Q: The target is a DUF4031 domain-containing protein from Actinomycetes.

Target sequence: MTVYVDDMRRRANLTGRPARWSHLMADGPYAHDQLMQAALDLGLRPEWIQHEGTHREHFDVTETVRQCAIAAGIAEPISYPRQTGELLARKRITHLDTQETR

Starting nanobody, numbered sequentially along the chain: QVQLVESGGRLVQTGGSLRLSCAASGDTDSIVYIGWFRQAPGKEREFVAAIHRSSGRTYYADSVAGRFTISRDNAKNTVALQMNSLKPEDTAIYYCAAEVADPRRPQEDYWGQGTQVTVSS

The predicted pose of the binder on its target:
């Protein structure tokens, strides 16, 4: 089970495209709790979470926070947009499966 | 809304030590992280170290871990970078950076003008 941080902000700075943040996300059956724990370990506030309860839930982070997460081993770096998109696609499928009742 | 001023950069010999300082002013209560990045000529700016303002937790890039120490003055709004065992590869302009946030999310980085550190053989 893994927490991830992408590099959208860093890539935006290099390409001149507007983006203000990178994304801290998690996957797996305990993704929400692991994401919240990573955020607390980084000193983020729980209420900063975006899209809570959906497959897109994440924290927006600056380059300093991104680097801190990587340095502390809290999050694995992934590349925007490819790896971020692959992660979201996997989480969307898992999220839809868990919302079905039998 | 935050101003950052670095000082302390100079020429030192390989194996030497140097202490950088960063003074913050303005809306310093909104600072969440403060730290250091560096940029050598022709290279991308790279992370060096940061400190979480309220908890005091510190973070280091692998390339400086064990050699550099970031610390905070409790009288406050200054952050120092103690650099030991300096190598020519540490030659760069060192920038102080602060992250400020609103209640919902981190939003802005502020940067100093930089201070030149040169490590000679």
């Amino acid at each position: 089970m893994t927490v991830y941080v992408d590099d959208m902000r860093r890539r935006a700075n290099l390409t001149g495209r507007p983006a203000r943040w990178s994304h801290l996300m998690a996957d797996g059956p305990y993704a929400h709790d692991q994401l919240m724990q990573a955020a607390l370990d980084l000193g983020l506030r729980p209420e900063w979470i975006q899209h809570e309860g959906t497959h897109r839930e994440h924290f927006d982070v600056t380059e300093t926070v991104r680097q801190c997460a990587i340095a502390a081993g809290i999050a694995e770096p992934i590349s925007y947009p490819r790896q971020t998109g692959e992660l979201l696609a996997r989480k969307r499928i898992t999220h839809l499966d868990t919302q079905e009742t039998r | 809304q935050v101003q950052l001023v670095e000082s302390g950069g100079r020429l030192v010999q390989t194996g030497g030590s140097l202490r950088l300082s960063c003074a913050a002013s303005g809306d310093t209560d909104s600072i969440v992280y403060i730290g250091w990045f560096r940029q050598a000529p022709g290279k991308e700016r790279e992370f060096v170290a940061a400190i979480h303002r309220s908890s005091g937790r510190t973070y280091y890039a692998d390339s400086v871990a064990g050699r550099f120490t970031i610390s905070r003055d409790n009288a406050k709004n200054t952050v120092a970078l103690q650099m030991n065992s300096l190598k020519p590869e540490d030659t760069a302009i060192y920038y102080c950076a602060a992250e400020v946030a609103d209640p919902r999310r981190p939003q802005e980085d502020y940067w100093g003008q930089g201070t030149q550190v040169t490590v000679s053989s």

All structures and binding effects here are computed rather than measured, and may be mistaken.

The first step changes the binder's Arg105 to Tyr and Glu108 to His, both in CDR3. They only graze the target's Trp48 and Arg20, respectively. What happens?

A: The pair is predicted to be harmless but no better, so the starting sequence remains the working design. Tyr105 still grazes Trp48 and His108 brushes Thr62, so neither ring seems to find a substantial partner.

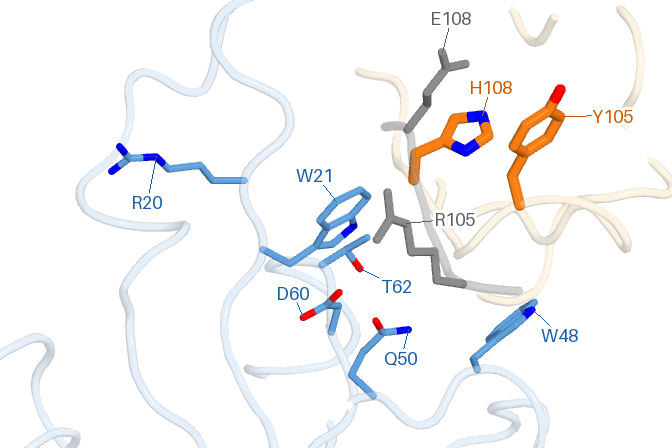
Arg105 to Tyr and Glu108 to His near Arg20, Trp48 and Thr62, with old side chains gray, new ones orange and target residues blue. The close-ups each come from a single predicted structure, whose polar contacts are dashed; the text goes by what most predictions agree on, which may be fewer bonds.

Q: The binder's Tyr59, in CDR2, rests against the target's helical Cys68 and Ala72. What about Tyr59 to Val, with Arg105 to Asn beside Trp48?

A: This underperforms badly in silico, with no reliable binding pose. Valine may be too short to cover those small helix residues, though Asn105 could contribute.

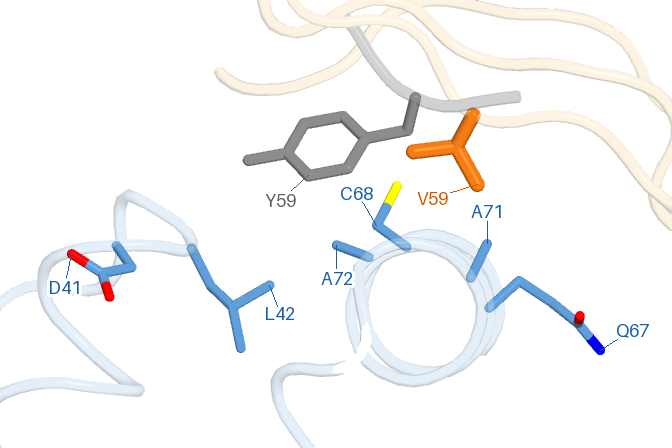
Tyr59 to Val beside the target's Cys68 and Ala72.

Q: The binder's Tyr33, in CDR1, hydrogen-bonds to the target's Leu42 backbone and packs against Leu42, Thr64, Val65 and Cys68. How does Tyr33 to Arg fare with Tyr59 to Val?

A: It is predicted to be very harmful, and the binder has no settled placement. Both rings leave the helix, and a charged arginine probably suits this largely nonpolar patch poorly.

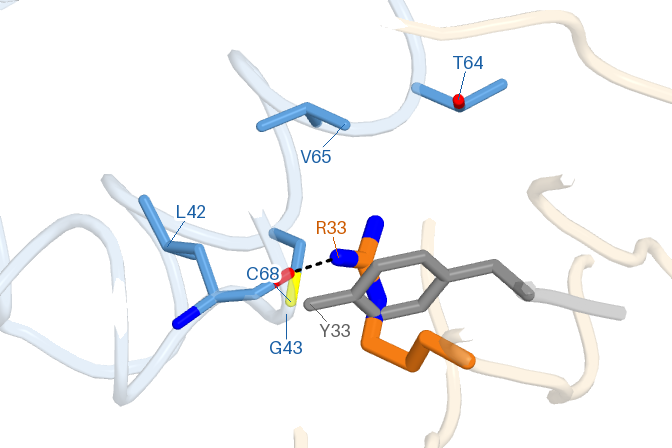
Tyr33 to Arg near the target's Leu42, Thr64, Val65 and Cys68.

Q: And Tyr33 to Thr, with Arg104 to Phe at a CDR3 position lacking any steady target contact?

A: The variant falls far short in silico, without a trustworthy pose. Threonine keeps a hydroxyl, but probably cannot carry it as far as the Leu42 backbone.

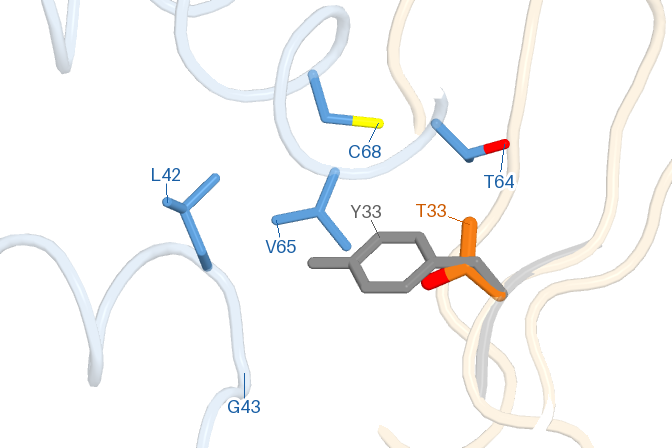
Tyr33 to Thr, laid onto the earlier design's pose, near the target's Leu42 and Val65.

Q: Next come Tyr33 to Asn and Pro106 to Gly. That CDR3 proline leans on the target's Trp48.

A: The predicted harm is large, and no dependable pose emerges. Asparagine can hydrogen-bond but offers little packing surface, while glycine may loosen the loop.

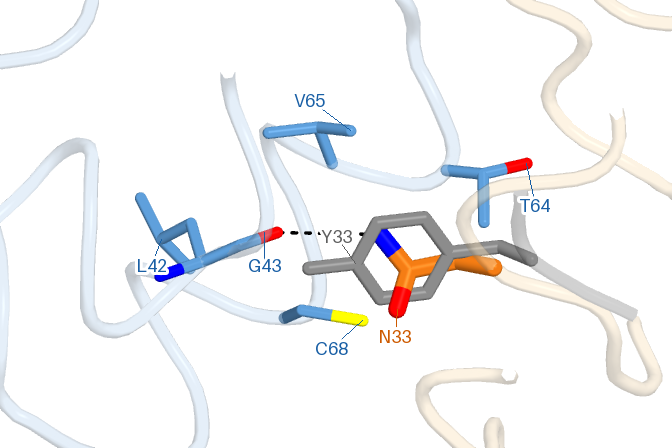
Tyr33 to Asn beside the target's Leu42, Val65 and Cys68.

Q: What about Tyr33 to Gly with Arg105 to Asn?

A: It underperforms heavily in silico, again without a clear pose. Glycine removes the side chain that bridges Leu42 and the helix. Its partner mutations vary, so losing Tyr33 looks like a shared cause of these setbacks.

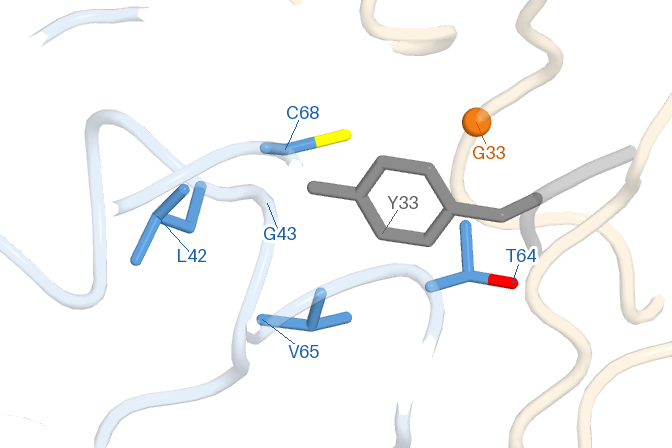
Tyr33 to Gly near the target's Leu42, Thr64 and Cys68.

Q: In CDR3, Asp102 skims the target's Trp48 and Glu108 skims Arg20. What follows from Asp102 to Ser and Glu108 to Arg?

A: The pair is predicted to be helpful and becomes the working design. Ser102 lightly touches Arg45, and Arg108 brushes Trp21 and Thr62. Elsewhere, the binder's Glu99 gains a hydrogen bond and packing with Thr64. The benefit may come from the loop resettling, and neither mutation can be credited alone.

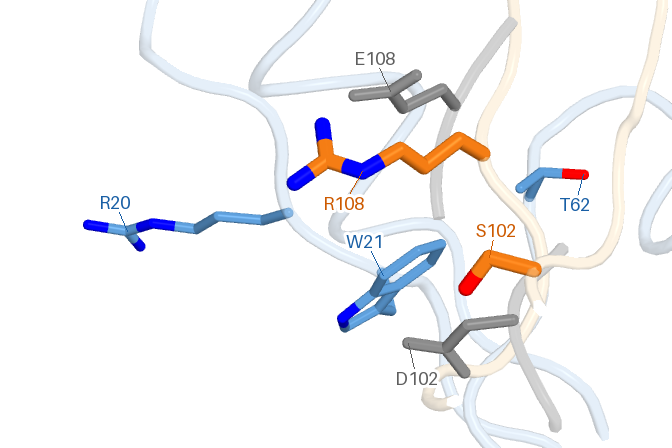
Asp102 to Ser and Glu108 to Arg, with the target's Arg20, Trp21 and Thr62.

Q: Gln107, in CDR3, now lies against the target's Trp48, Thr62 and Val65. How does Gln107 to His do, together with Tyr59 to Ser?

A: It underperforms the working design by a wide margin in silico, and its placement is uncertain. Serine probably leaves Cys68 and Ala72 uncovered, and the histidine's effect cannot be separated from that.

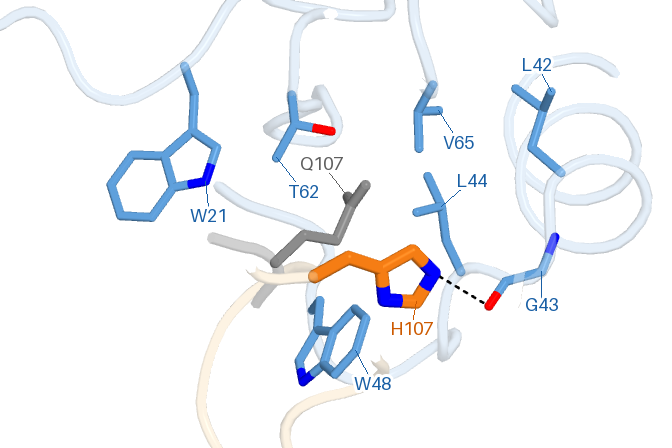
Gln107 to His among the target's Trp48, Thr62 and Val65.

Q: At the same positions, what about Tyr59 to Asp and Gln107 to Ala?

A: These are predicted to be severely harmful, leaving no credible pose. Aspartate would bring a charge to a nonpolar surface, while alanine gives up much of glutamine's reach.

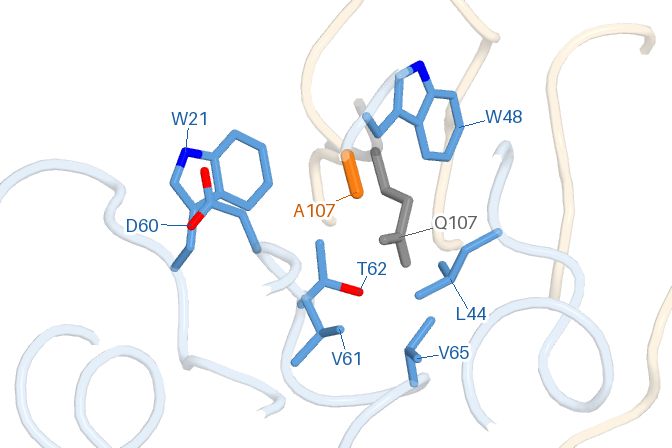
Gln107 to Ala, laid onto the earlier design's pose, near the target's Trp48, Thr62 and Val65.

Q: Pro106 sits on the target's Trp48, and Arg108 brushes Trp21 and Thr62. Suppose the step is Pro106 to Tyr and Arg108 to Tyr?

A: In silico it underperforms greatly, with no convincing pose even though Tyr33 and Tyr59 remain. Two bulky rings may crowd the loop, or the lost proline may change its shape.

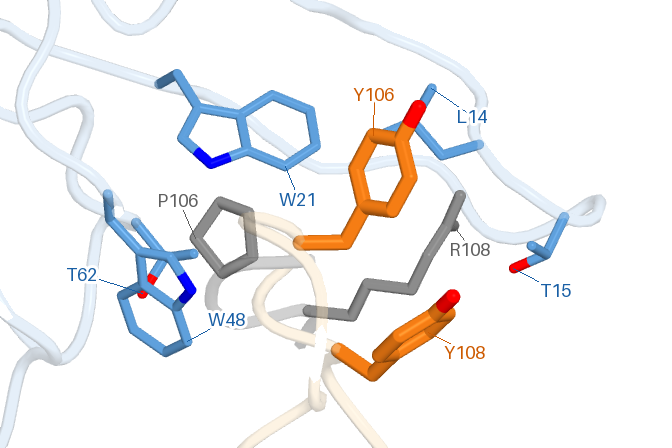
Pro106 to Tyr and Arg108 to Tyr near the target's Trp21, Trp48 and Thr62.

Q: What of Tyr33 to Asp, at the Leu42 contact, with Arg108 to Val?

A: The prediction is strongly harmful, and the binder finds no definite position. Like the other replacements for Tyr33, aspartate lacks the ring and long-reaching hydroxyl that seem to suit this site. Valine's share is unknown.

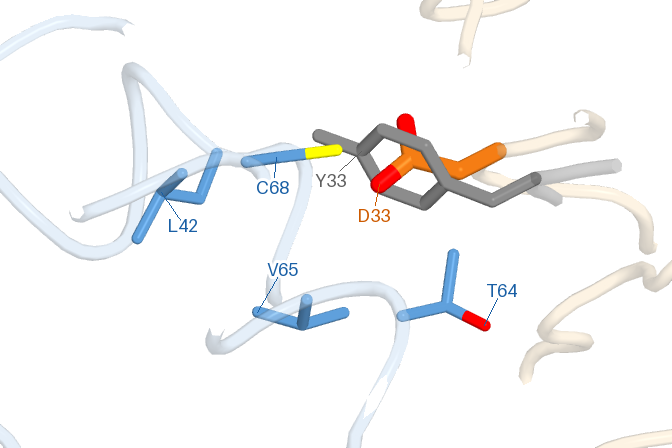
Tyr33 to Asp near the target's Leu42, Thr64, Val65 and Cys68.

Q: Glu99, in CDR3, packs against and hydrogen-bonds to the target's Thr62 and Thr64. How does Glu99 to Tyr fare alongside Tyr59 to Ile?

A: The combination underperforms sharply in silico and yields no reliable pose. Tyrosine may be too large beside the threonines, and isoleucine, though hydrophobic, lacks Tyr59's flat face.

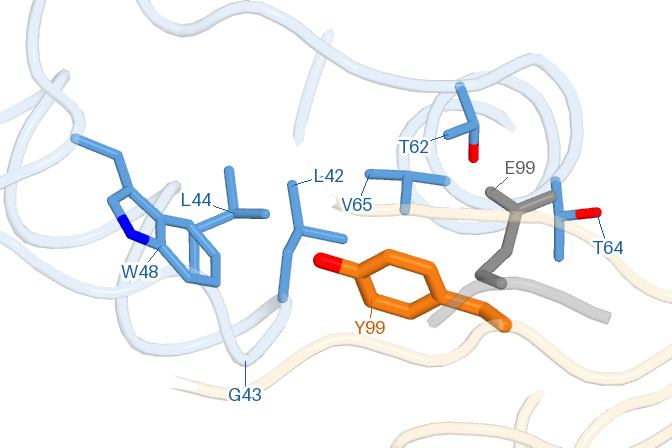
Glu99 to Tyr near the target's Thr62, Thr64 and Val65.

Q: Now Ala97 to Ser and Gln107 to Pro. Ala97, at the base of CDR3, just reaches the target's Thr64, while Gln107 meets Trp48, Thr62 and Val65.

A: This outperforms the working design in silico and replaces it. Ser97 still only grazes Thr64. Pro107 keeps the Trp48 packing, and its backbone forms a hydrogen bond with Trp21. The gain comes despite Tyr33 losing its packing on Leu42 and Glu99 losing its contacts with Thr64. Proline may hold the loop in a favorable shape, though the serine could also matter.

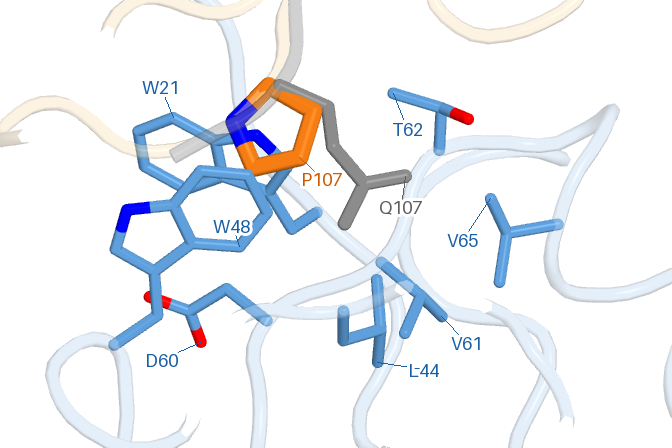
Gln107 to Pro near the target's Trp21, Trp48, Thr62 and Val65.

Q: Glu99 now packs only on the target's Thr62, and Pro103 in CDR3 skims Arg45, Glu47 and Trp48. What about Glu99 to Pro with Pro103 to Arg?

A: They are predicted to be very harmful. Pro99 touches Thr62, Thr64 and Val65, but Arg103 lands near the target's likewise positive Arg45. Tyr33 trades packing on Thr64 for Leu42, and the binder's Asp109 gains a hydrogen bond to Thr62. Charge repulsion, or strain from relocating a proline, may outweigh the added contacts.

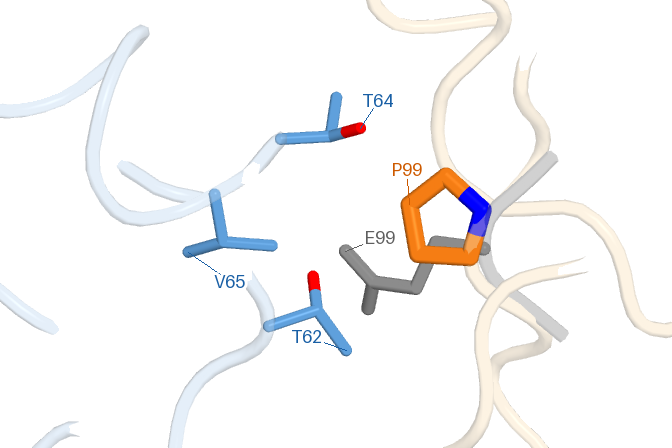
Glu99 to Pro beside the target's Thr62, Thr64 and Val65.

Q: Ser102 lightly touches the target's Arg45 and Trp48, and Pro106 now rests on Trp21. What do Ser102 to Val and Pro106 to Val do?

A: They are predicted to be harmless, with no real gain, so the working design stands. Val102 has no steady contact, while Val106 keeps the Trp21 packing. The binder's Arg105 settles against Trp48, and Pro107 shifts from Trp48 to Trp21 and Asp60. A compact nonpolar side chain seems sufficient at 106 here.

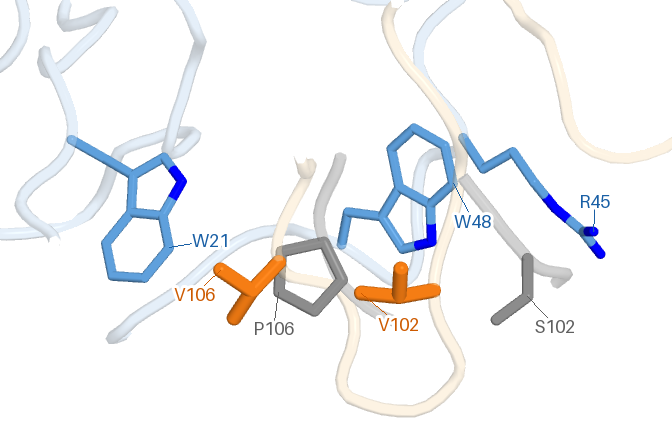
Ser102 to Val and Pro106 to Val, with the target's Trp21, Arg45 and Trp48.

Q: And Tyr59 to Trp with Pro107 to Trp? Tyr59 covers the target's Cys68 and Ala72, and Pro107 engages Trp21 and Trp48.

A: This underperforms by far in silico. Trp107 packs broadly, against Trp21, Leu44, Trp48, Asp60, Val61, Thr62 and Val65, and swaps the Trp21 hydrogen bond for one to the Asp60 backbone. The binder's His52 meets Gly43, and Glu99 regains Thr64, but Trp59 loses Ala72. The added contacts don't explain the drop; a poorer fit at 59 or the loss of proline's rigidity might.

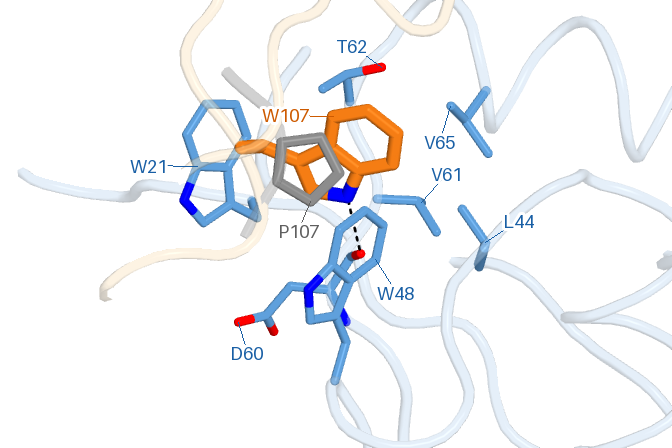
Pro107 to Trp among the target's Trp21, Leu44, Trp48, Asp60 and Val65.

Q: Which design comes out best overall?

A: The one carrying Ala97 to Ser, Asp102 to Ser, Gln107 to Pro and Glu108 to Arg. It outperforms the start in silico, with a moderately confident predicted interface.

Final sequence: QVQLVESGGRLVQTGGSLRLSCAASGDTDSIVYIGWFRQAPGKEREFVAAIHRSSGRTYYADSVAGRFTISRDNAKNTVALQMNSLKPEDTAIYYCSAEVASPRRPPRDYWGQGTQVTVSS

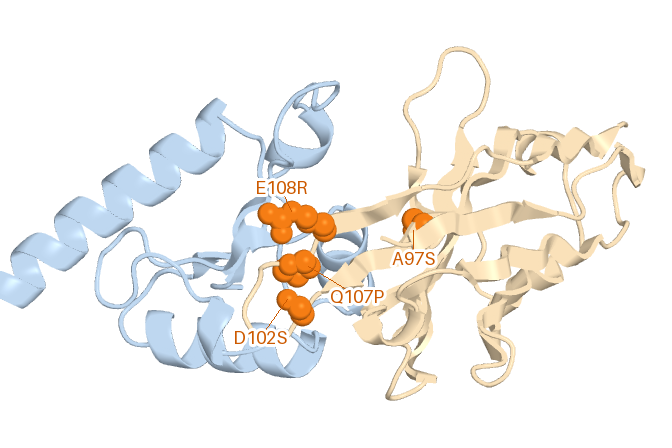
The whole final complex, with the target pale blue, the binder pale orange and side chains that differ from the start as orange spheres.

Q: What does this target want from a binder?

A: The predictions favor aromatic cover for the target's helix from Glu63 to Ala72. The binder's Tyr33 packs there while hydrogen-bonding to the Leu42 backbone, and Tyr59 spans Cys68 and Ala72. Every variant replacing either tyrosine fares far worse, though always with a second mutation. Framework Phe37 and Phe47, never varied, also rest on this helix.

In CDR3, they favor compact side chains against the target's Trp21 and Trp48: Ala101, proline or valine at 106, and proline at 107. The binder's Glu99 lies against Thr62, while its Glu44 and Asp109 form salt bridges with the target's Arg10 and Arg9, respectively.

They argue against shrinking or charging positions 33 and 59, crowding 106 to 108 with large rings, and placing positive charge near the target's Arg45. More contacts alone do not bring better predicted binding.